Biochemist: The target is a C-type lysozyme inhibitor domain-containing protein from Rhodospirillales.

Target sequence: MKILFFTFSFLFFISTVKAGSVDGRAILCKSSKQIDQDNPWRGYFFEKGQVFSLHIHGYDTIKLKLGNYSYGGGTKYIVWGRYRQTLDRKTLKLNDATCSLSSKDKIKTFLNQIITRAKIENKL

Starting minibinder: MSIREEIEYLRSILRRYFPNEEDLPPAPPNVEPPEGPEIDDDGYPIYDIDDVLDYFLELRELLQ

Modelled complex:
């Protein structure tokens, strides 16, 4: 019956959800390194096969273009850069940094709140 | 920002890529930094990390 082929649910296979795709995703990471304690926050986001980051310097948010990412260990890791920065997709550990799921917009708002607070609190 | 402060800042960006401080490229005392950052579509100053790396690695070769 033609309904069987119609209802084969191939439309389910046309779903726009792509397994393993990280484009459009973002993480917020906190550095544990002593040198980073003044501004320990790093946002990372993935767009068009590339990795970008946001961090604070002075009263500015600075964007870094970190290069193309690839998958490692099957799909366990996301890896980028000449020195293979490695994100564990299950634990959300980026080397020594602990990260959490977020979004580009939430990261922008969070970093801007930190900058705004710093401008109010610094007397010089 | 002074030239020295900008060079030290660019060097600090690189510390994520080197496991130990002694492995970081030295801060050049008398070399002009690369051109200042572009502004991306989101309005942020943006650096390409490979351009920053290449700047310091080329300088390391010149100083050897």
């Amino acid at each position: 019956m033609k309904i069987l082929f119609f209802t084969f649910s191939f439309l389910f296979f046309i779903s726009t959800v792509k397994a393993g795709s990280v484009d459009g995703r973002a993480i917020l990471c906190k550095s544990s390194k002593q040198i980073d304690q003044d501004n320990p926050w790093r946002g990372y986001f993935f767009e068009k096969g590339q990795v970008f980051s946001l961090h604070i310097h002075g009263y500015d948010t600075i964007k870094l273009k970190l290069g193309n990412y690839s998958y490692g260990g099957g799909t366990k890791y996301i890896v980028w850069g000449r020195y293979r920065q490695t994100l564990d997709r299950k634990t959300l550990k980026l080397n020594d940094a602990t990260c959490s799921l977020s979004s580009k917009d939430k990261i922008k708002t969070f970093l801007n709140q930190i900058i705004t607070r710093a401008k109010i609190e610094n007397k010089l | 920002m002074s030239i020295r402060e900008e060079i030290e800042y660019l060097r600090s960006i690189l510390r994520r890529y080197f496991p130990n401080e002694e492995d970081l490229p030295p801060a050049p005392p008398n070399v002009e930094p690369p051109e200042g950052p572009e502004i991306d579509d989101d309005g942020y100053p943006i650096y390409d990390i490979d351009d920053v790396l290449d700047y310091f690695l080329e300088l390391r070769e010149l100083l050897q």

Structural biologist: Every structure and binding outcome here is a computational prediction, not a measurement.

Biochemist: What does L53E+D54S do to the binder?

Structural biologist: It is predicted to impair binding severely. In the binder's second helix, L53 rests against the target's R82 and Y83, and D54 forms a salt bridge with R82. The mutant has no reliable pose, perhaps because it gives up a hydrophobic contact and a charge pair together.

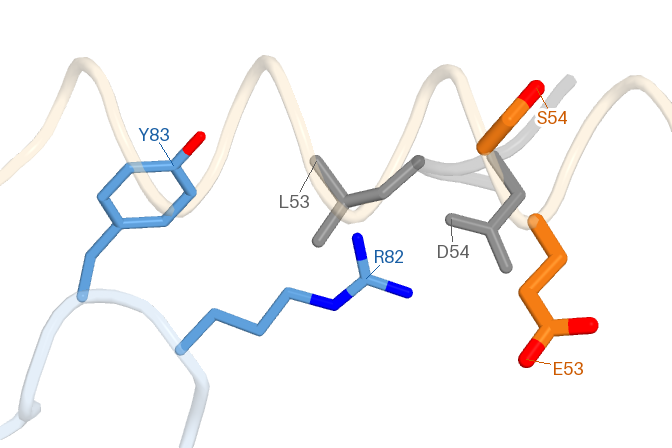
L53E+D54S overlaid on the earlier pose near target R82 and Y83, with old side chains gray, new ones orange and target residues blue. Here and below, any dashes link polar atoms that lie close in one sampled model; the description keeps to bonds found in a majority of the models.

Biochemist: Still from the starting design, D42P+Y44V?

Structural biologist: Binding is predicted to be greatly impaired. The binder's loop residue D42 pairs with target K104 and K108, while its Y44, on the second strand, lies against target L54, T61 and K108. Proline has no charge and valine has less reach, which may explain why no convincing complex emerges.

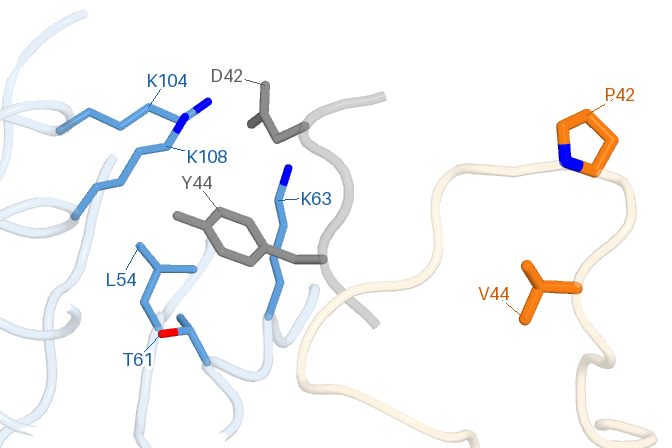
D42P+Y44V overlaid on the earlier pose near target L54, T61, K104 and K108.

Biochemist: How about M1W+P45A+D50Q?

Structural biologist: These replacements are predicted to impair binding. W1 makes new contacts with target H57 and D60. A45 keeps the backbone hydrogen bond to target K63 but loses proline's contact with I62. Both of the binder's salt bridges to R82, from D50 and D54, disappear, plausibly outweighing the gains.

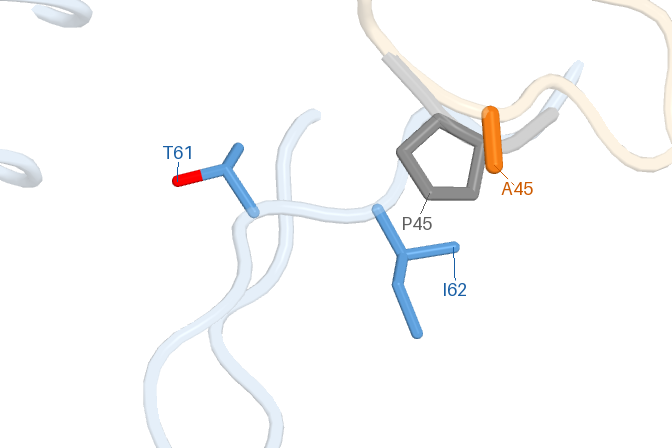
P45A beside target T61 and I62.

Biochemist: And D40E+L57I?

Structural biologist: The prediction is a large impairment. D40, on the binder's first strand, pairs with target K63, while L57 only grazes R82. Both replacements are chemically mild, yet the mutant cannot be placed reliably, and the contacts don't say why.

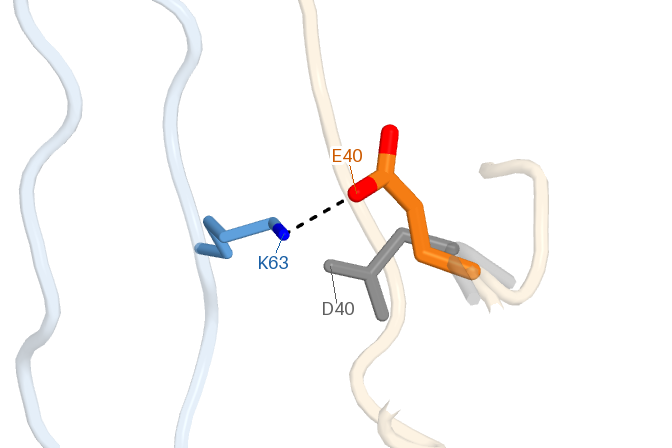
D40E beside target K63.

Biochemist: What happens with R16L+F18Y+P45E?

Structural biologist: This mutant is predicted to improve binding greatly and becomes the best design so far. R16, in the binder's first helix, sits close to the target's positive R42. Leucine keeps that contact without the like charge, probably relieving repulsion. Y18 still touches target Y83, and E45 retains the backbone bond to K63, though it loses I62. No replacement can be credited alone.

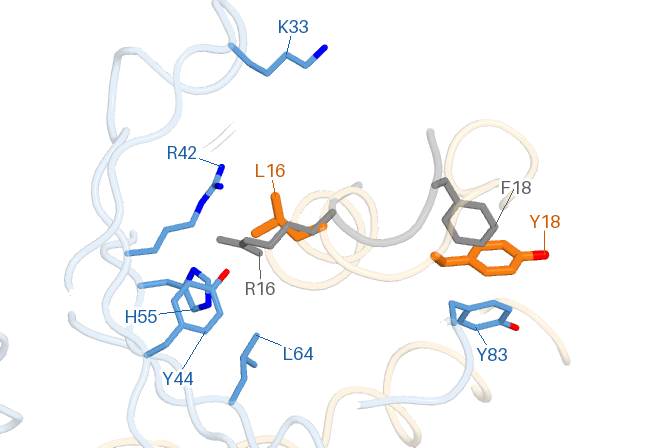
R16L+F18Y among target residues including R42, H55 and Y83.

Biochemist: Building on that, L16K+D42E+I46Y?

Structural biologist: Together they are predicted to impair binding. E42 adds a salt bridge to target K63, and Y46 keeps isoleucine's contacts with F52, K63 and K65. K16 pairs with target D36, but the binder's R15 loses that partner, and positive charge returns beside R42. That fits the idea that position 16 is better uncharged.

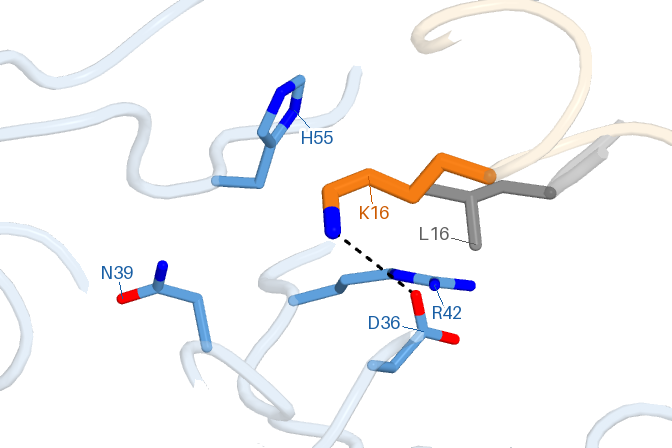
L16K near target D36, R42 and H55, with the old binder overlaid on the new pose.

Biochemist: What about E5D+D50I?

Structural biologist: A severe impairment of binding is predicted, with no dependable pose. The binder's E5 only brushes target H57, whereas D50 forms a salt bridge with R82. Isoleucine cannot do that, so position 50 is the likelier cause.

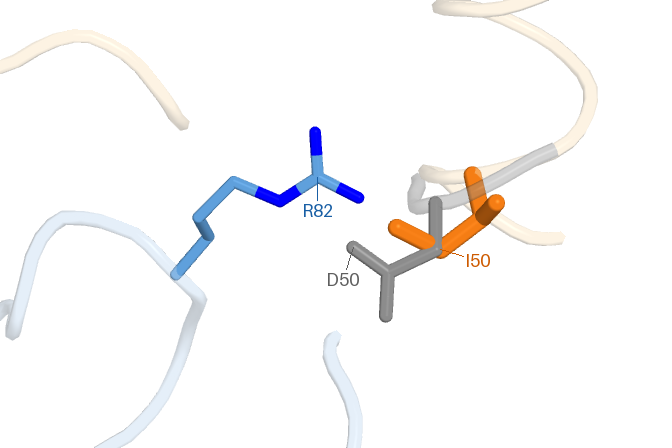
D50I beside target R82.

Biochemist: And L10Y+D40E?

Structural biologist: The pair is predicted to impair binding sharply. E40 preserves the salt bridge to target K63. Y10, in the first helix, loses leucine's faint contact with target L64, and the binder's Y9 leaves I62. The larger ring may disturb the helix, but both mutants containing D40E fare badly, so either replacement could be responsible.

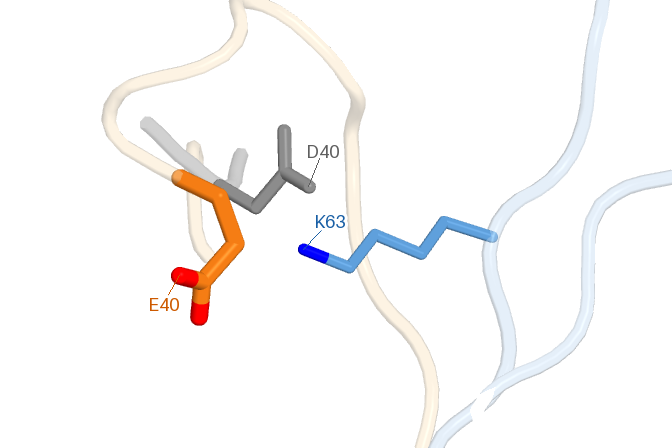
D40E next to target K63.

Biochemist: How does L24Y+E38M fare?

Structural biologist: It is predicted to improve binding and is now the best design so far. Y24, in a loop, lightly touches target Y83, while M38, on the first strand, gives up glutamate's salt bridge to K65. The pose shifts: the binder's S12 hydrogen bonds to target H57, which M1 and Y9 release, and the L16 backbone bonds to R42. The gain may come from this reseating.

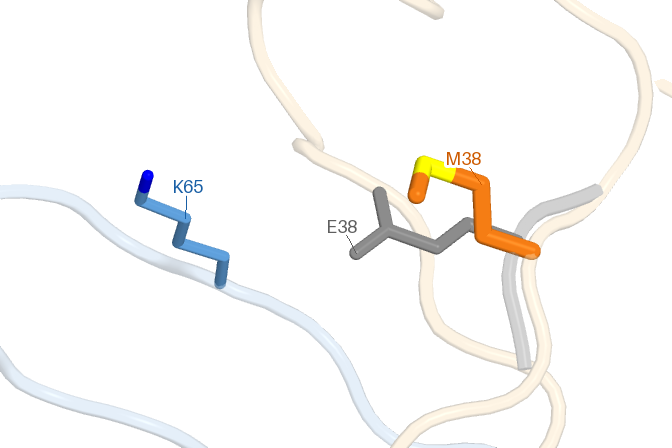
E38M beside target K65.

Biochemist: From there, E32S+P37I+I46V?

Structural biologist: Predicted binding is heavily impaired. Binder position 32 stays clear of the target, I37 just reaches K65, and V46 still meets F52 and K63. The binder's D42 loses its salt bridge to K63, and S12 has less contact with H57, but these changes hardly explain so large a drop.

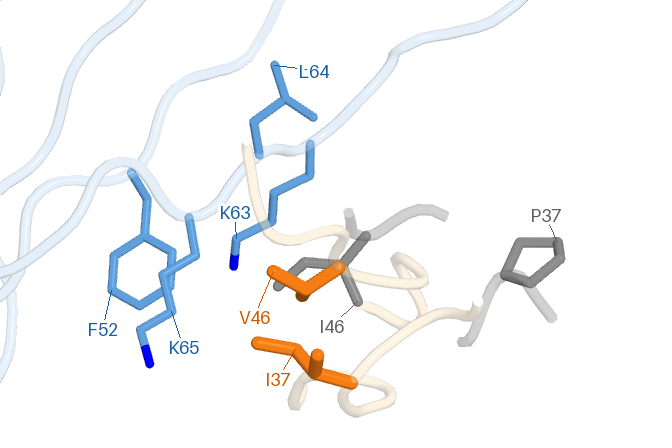
P37I+I46V near target F52, K63 and K65.

Biochemist: What about Y18I+Y44F+I46Y?

Structural biologist: This is predicted to impair binding substantially. I18 still touches target Y83, but F44, lacking the hydroxyl, loses K108, and Y46 trades F52 for K65. The pose moves, breaking the hydrogen bonds from binder S12 to H57 and from L16 to R42. The strand may fit less well with these side chains.

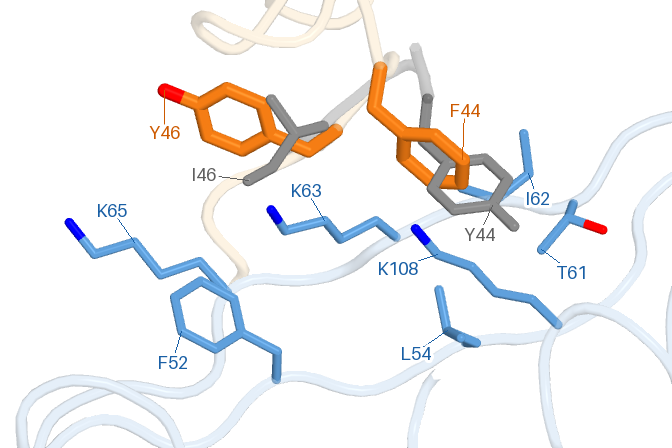
Y44F+I46Y near target F52, L54, K63, K65 and K108.

Biochemist: And S12E+P25T+E45F?

Structural biologist: Again, a large impairment is predicted. E12 loses serine's hydrogen bond to target H57 and merely skims I35. T25 drops proline's light contacts with R82 and Y83, while F45 keeps the backbone bond to K63. The binder's Y17 also loses its hydrogen bond to W80, suggesting that the first helix sits less well.

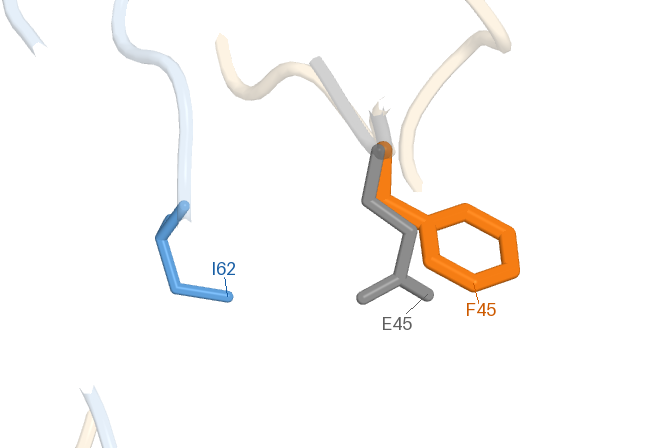
E45F beside target I62.

Biochemist: What does Y18F+E45L+I46V do?

Structural biologist: It is predicted to impair binding strongly. F18 stays against target Y83 and L45 keeps the backbone bond to K63, but the shorter V46 no longer reaches F52. Glutamate at 45 may suit this lysine-rich surface better than a hydrophobic residue, although no mutant tests that alone.

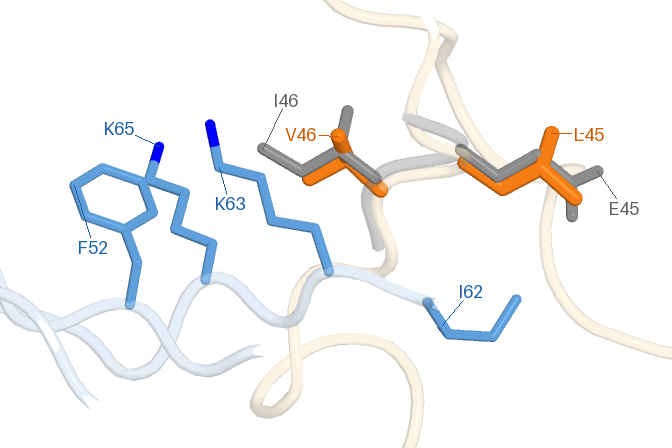
E45L+I46V near target F52, I62, K63 and K65.

Biochemist: How about G36P+V52I?

Structural biologist: Binding is predicted to be far weaker. Neither binder position has a lasting target contact before or after, yet the binder's D42 loses K63 and its Y47 loses L64. A rigid proline in the loop or extra bulk in the second helix could distort the binder, but the contacts cannot settle that.

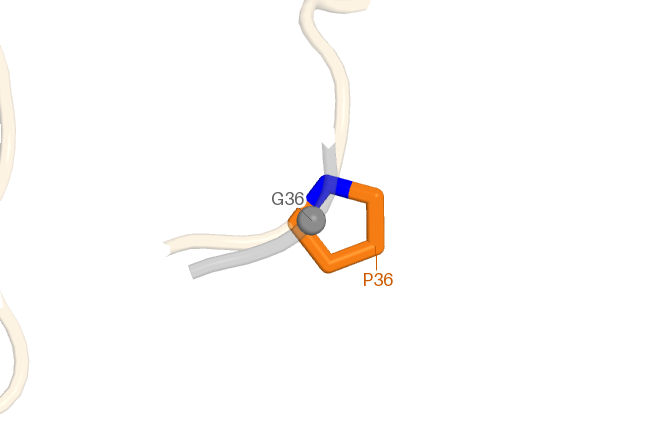
G36P, with no target residue close enough to be drawn.

Biochemist: And Y17F+D42W?

Structural biologist: These are predicted to impair binding drastically, leaving no trustworthy pose. The binder's Y17 nestles against target L64 and L66 and hydrogen bonds to W80, while D42 pairs with K63, K104 and K108. Phenylalanine lacks the hydroxyl and tryptophan lacks the charge, so both polar anchors are presumably lost.

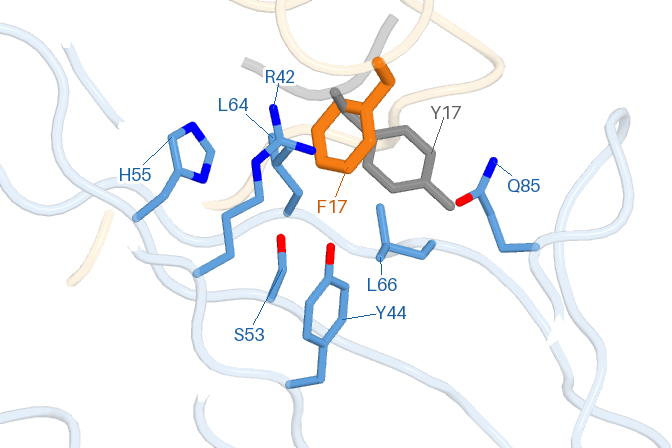
Y17F among target residues including H55, L64 and L66.

Biochemist: What happens with P19I+D42N+D50Q?

Structural biologist: The prediction is severely impaired binding, without a credible complex. The binder's P19 only grazes target I35. The two amides can still hydrogen bond, but they remove the negative charges facing the target's lysines and R82, which probably matters more.

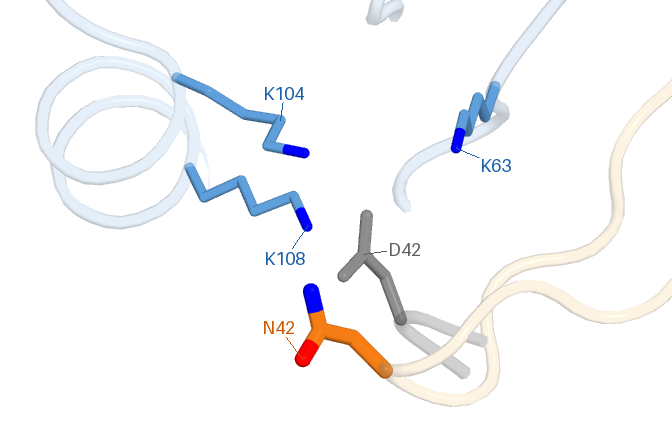
D42N near target K63, K104 and K108.

Biochemist: And I49V+D54R?

Structural biologist: This mutant is predicted to impair binding greatly. V49 keeps the backbone bond to target K65 and the contact with L66, but loses L64. R54 gives up aspartate's salt bridge to R82 and may be repelled by it.

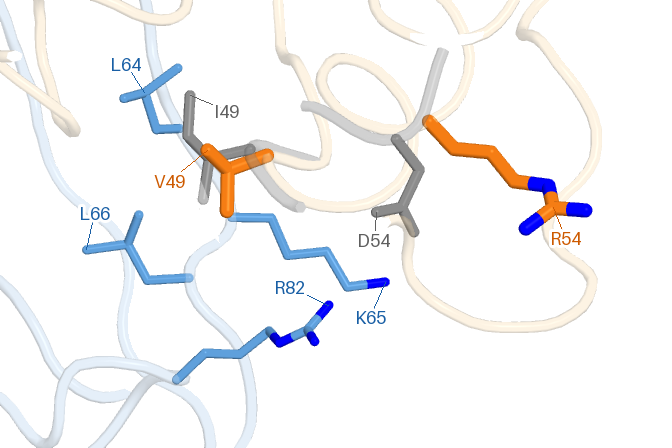
I49V+D54R near target L64, K65, L66 and R82.

Biochemist: Which design is best overall?

Structural biologist: The one carrying R16L+F18Y+P45E and L24Y+E38M. It is predicted to bind far better than the starting design, with a confidently modelled interface.

Final sequence: MSIREEIEYLRSILRLYYPNEEDYPPAPPNVEPPEGPMIDDDGYEIYDIDDVLDYFLELRELLQ

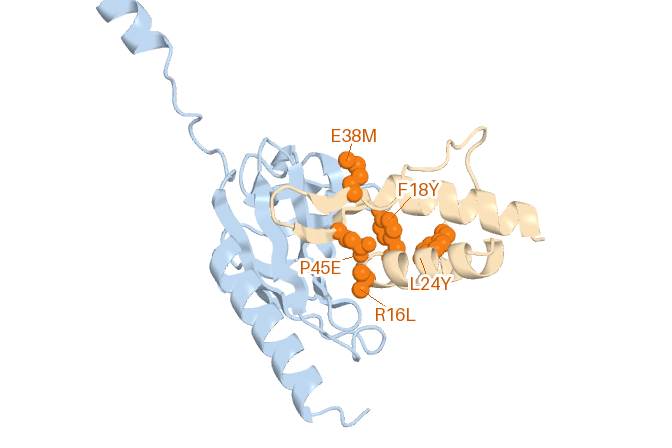
The final complex, with the target pale blue, the binder pale orange and side chains that differ from the start as orange spheres.

Biochemist: So what does this target want from a binder?

Structural biologist: The predictions favor backbone pairing from binder positions 45, 47 and 49 to target K63 and K65. Around it, they favor aromatic and hydrophobic side chains: Y44 against target L54 and T61, I46 against F52, Y47 against I62 and L64, and I49 against L64 and L66. Acidic residues match the target's positive charges, with D40 and D42 facing its lysines and D50 and D54 facing R82.

In and just after the first helix, they favor a small polar S12 by target H57, an uncharged L16 by R42 and H55, Y17 bonding to W80, and Y18 against Y83.

Since replacements always come in groups, individual preferences are inferences. With that caution, the predictions argue against neutralizing those aspartates, placing positive charge beside target R42 or R82, resizing the side chains at binder positions 44, 46 and 49, and assuming that positions outside the interface are free to change.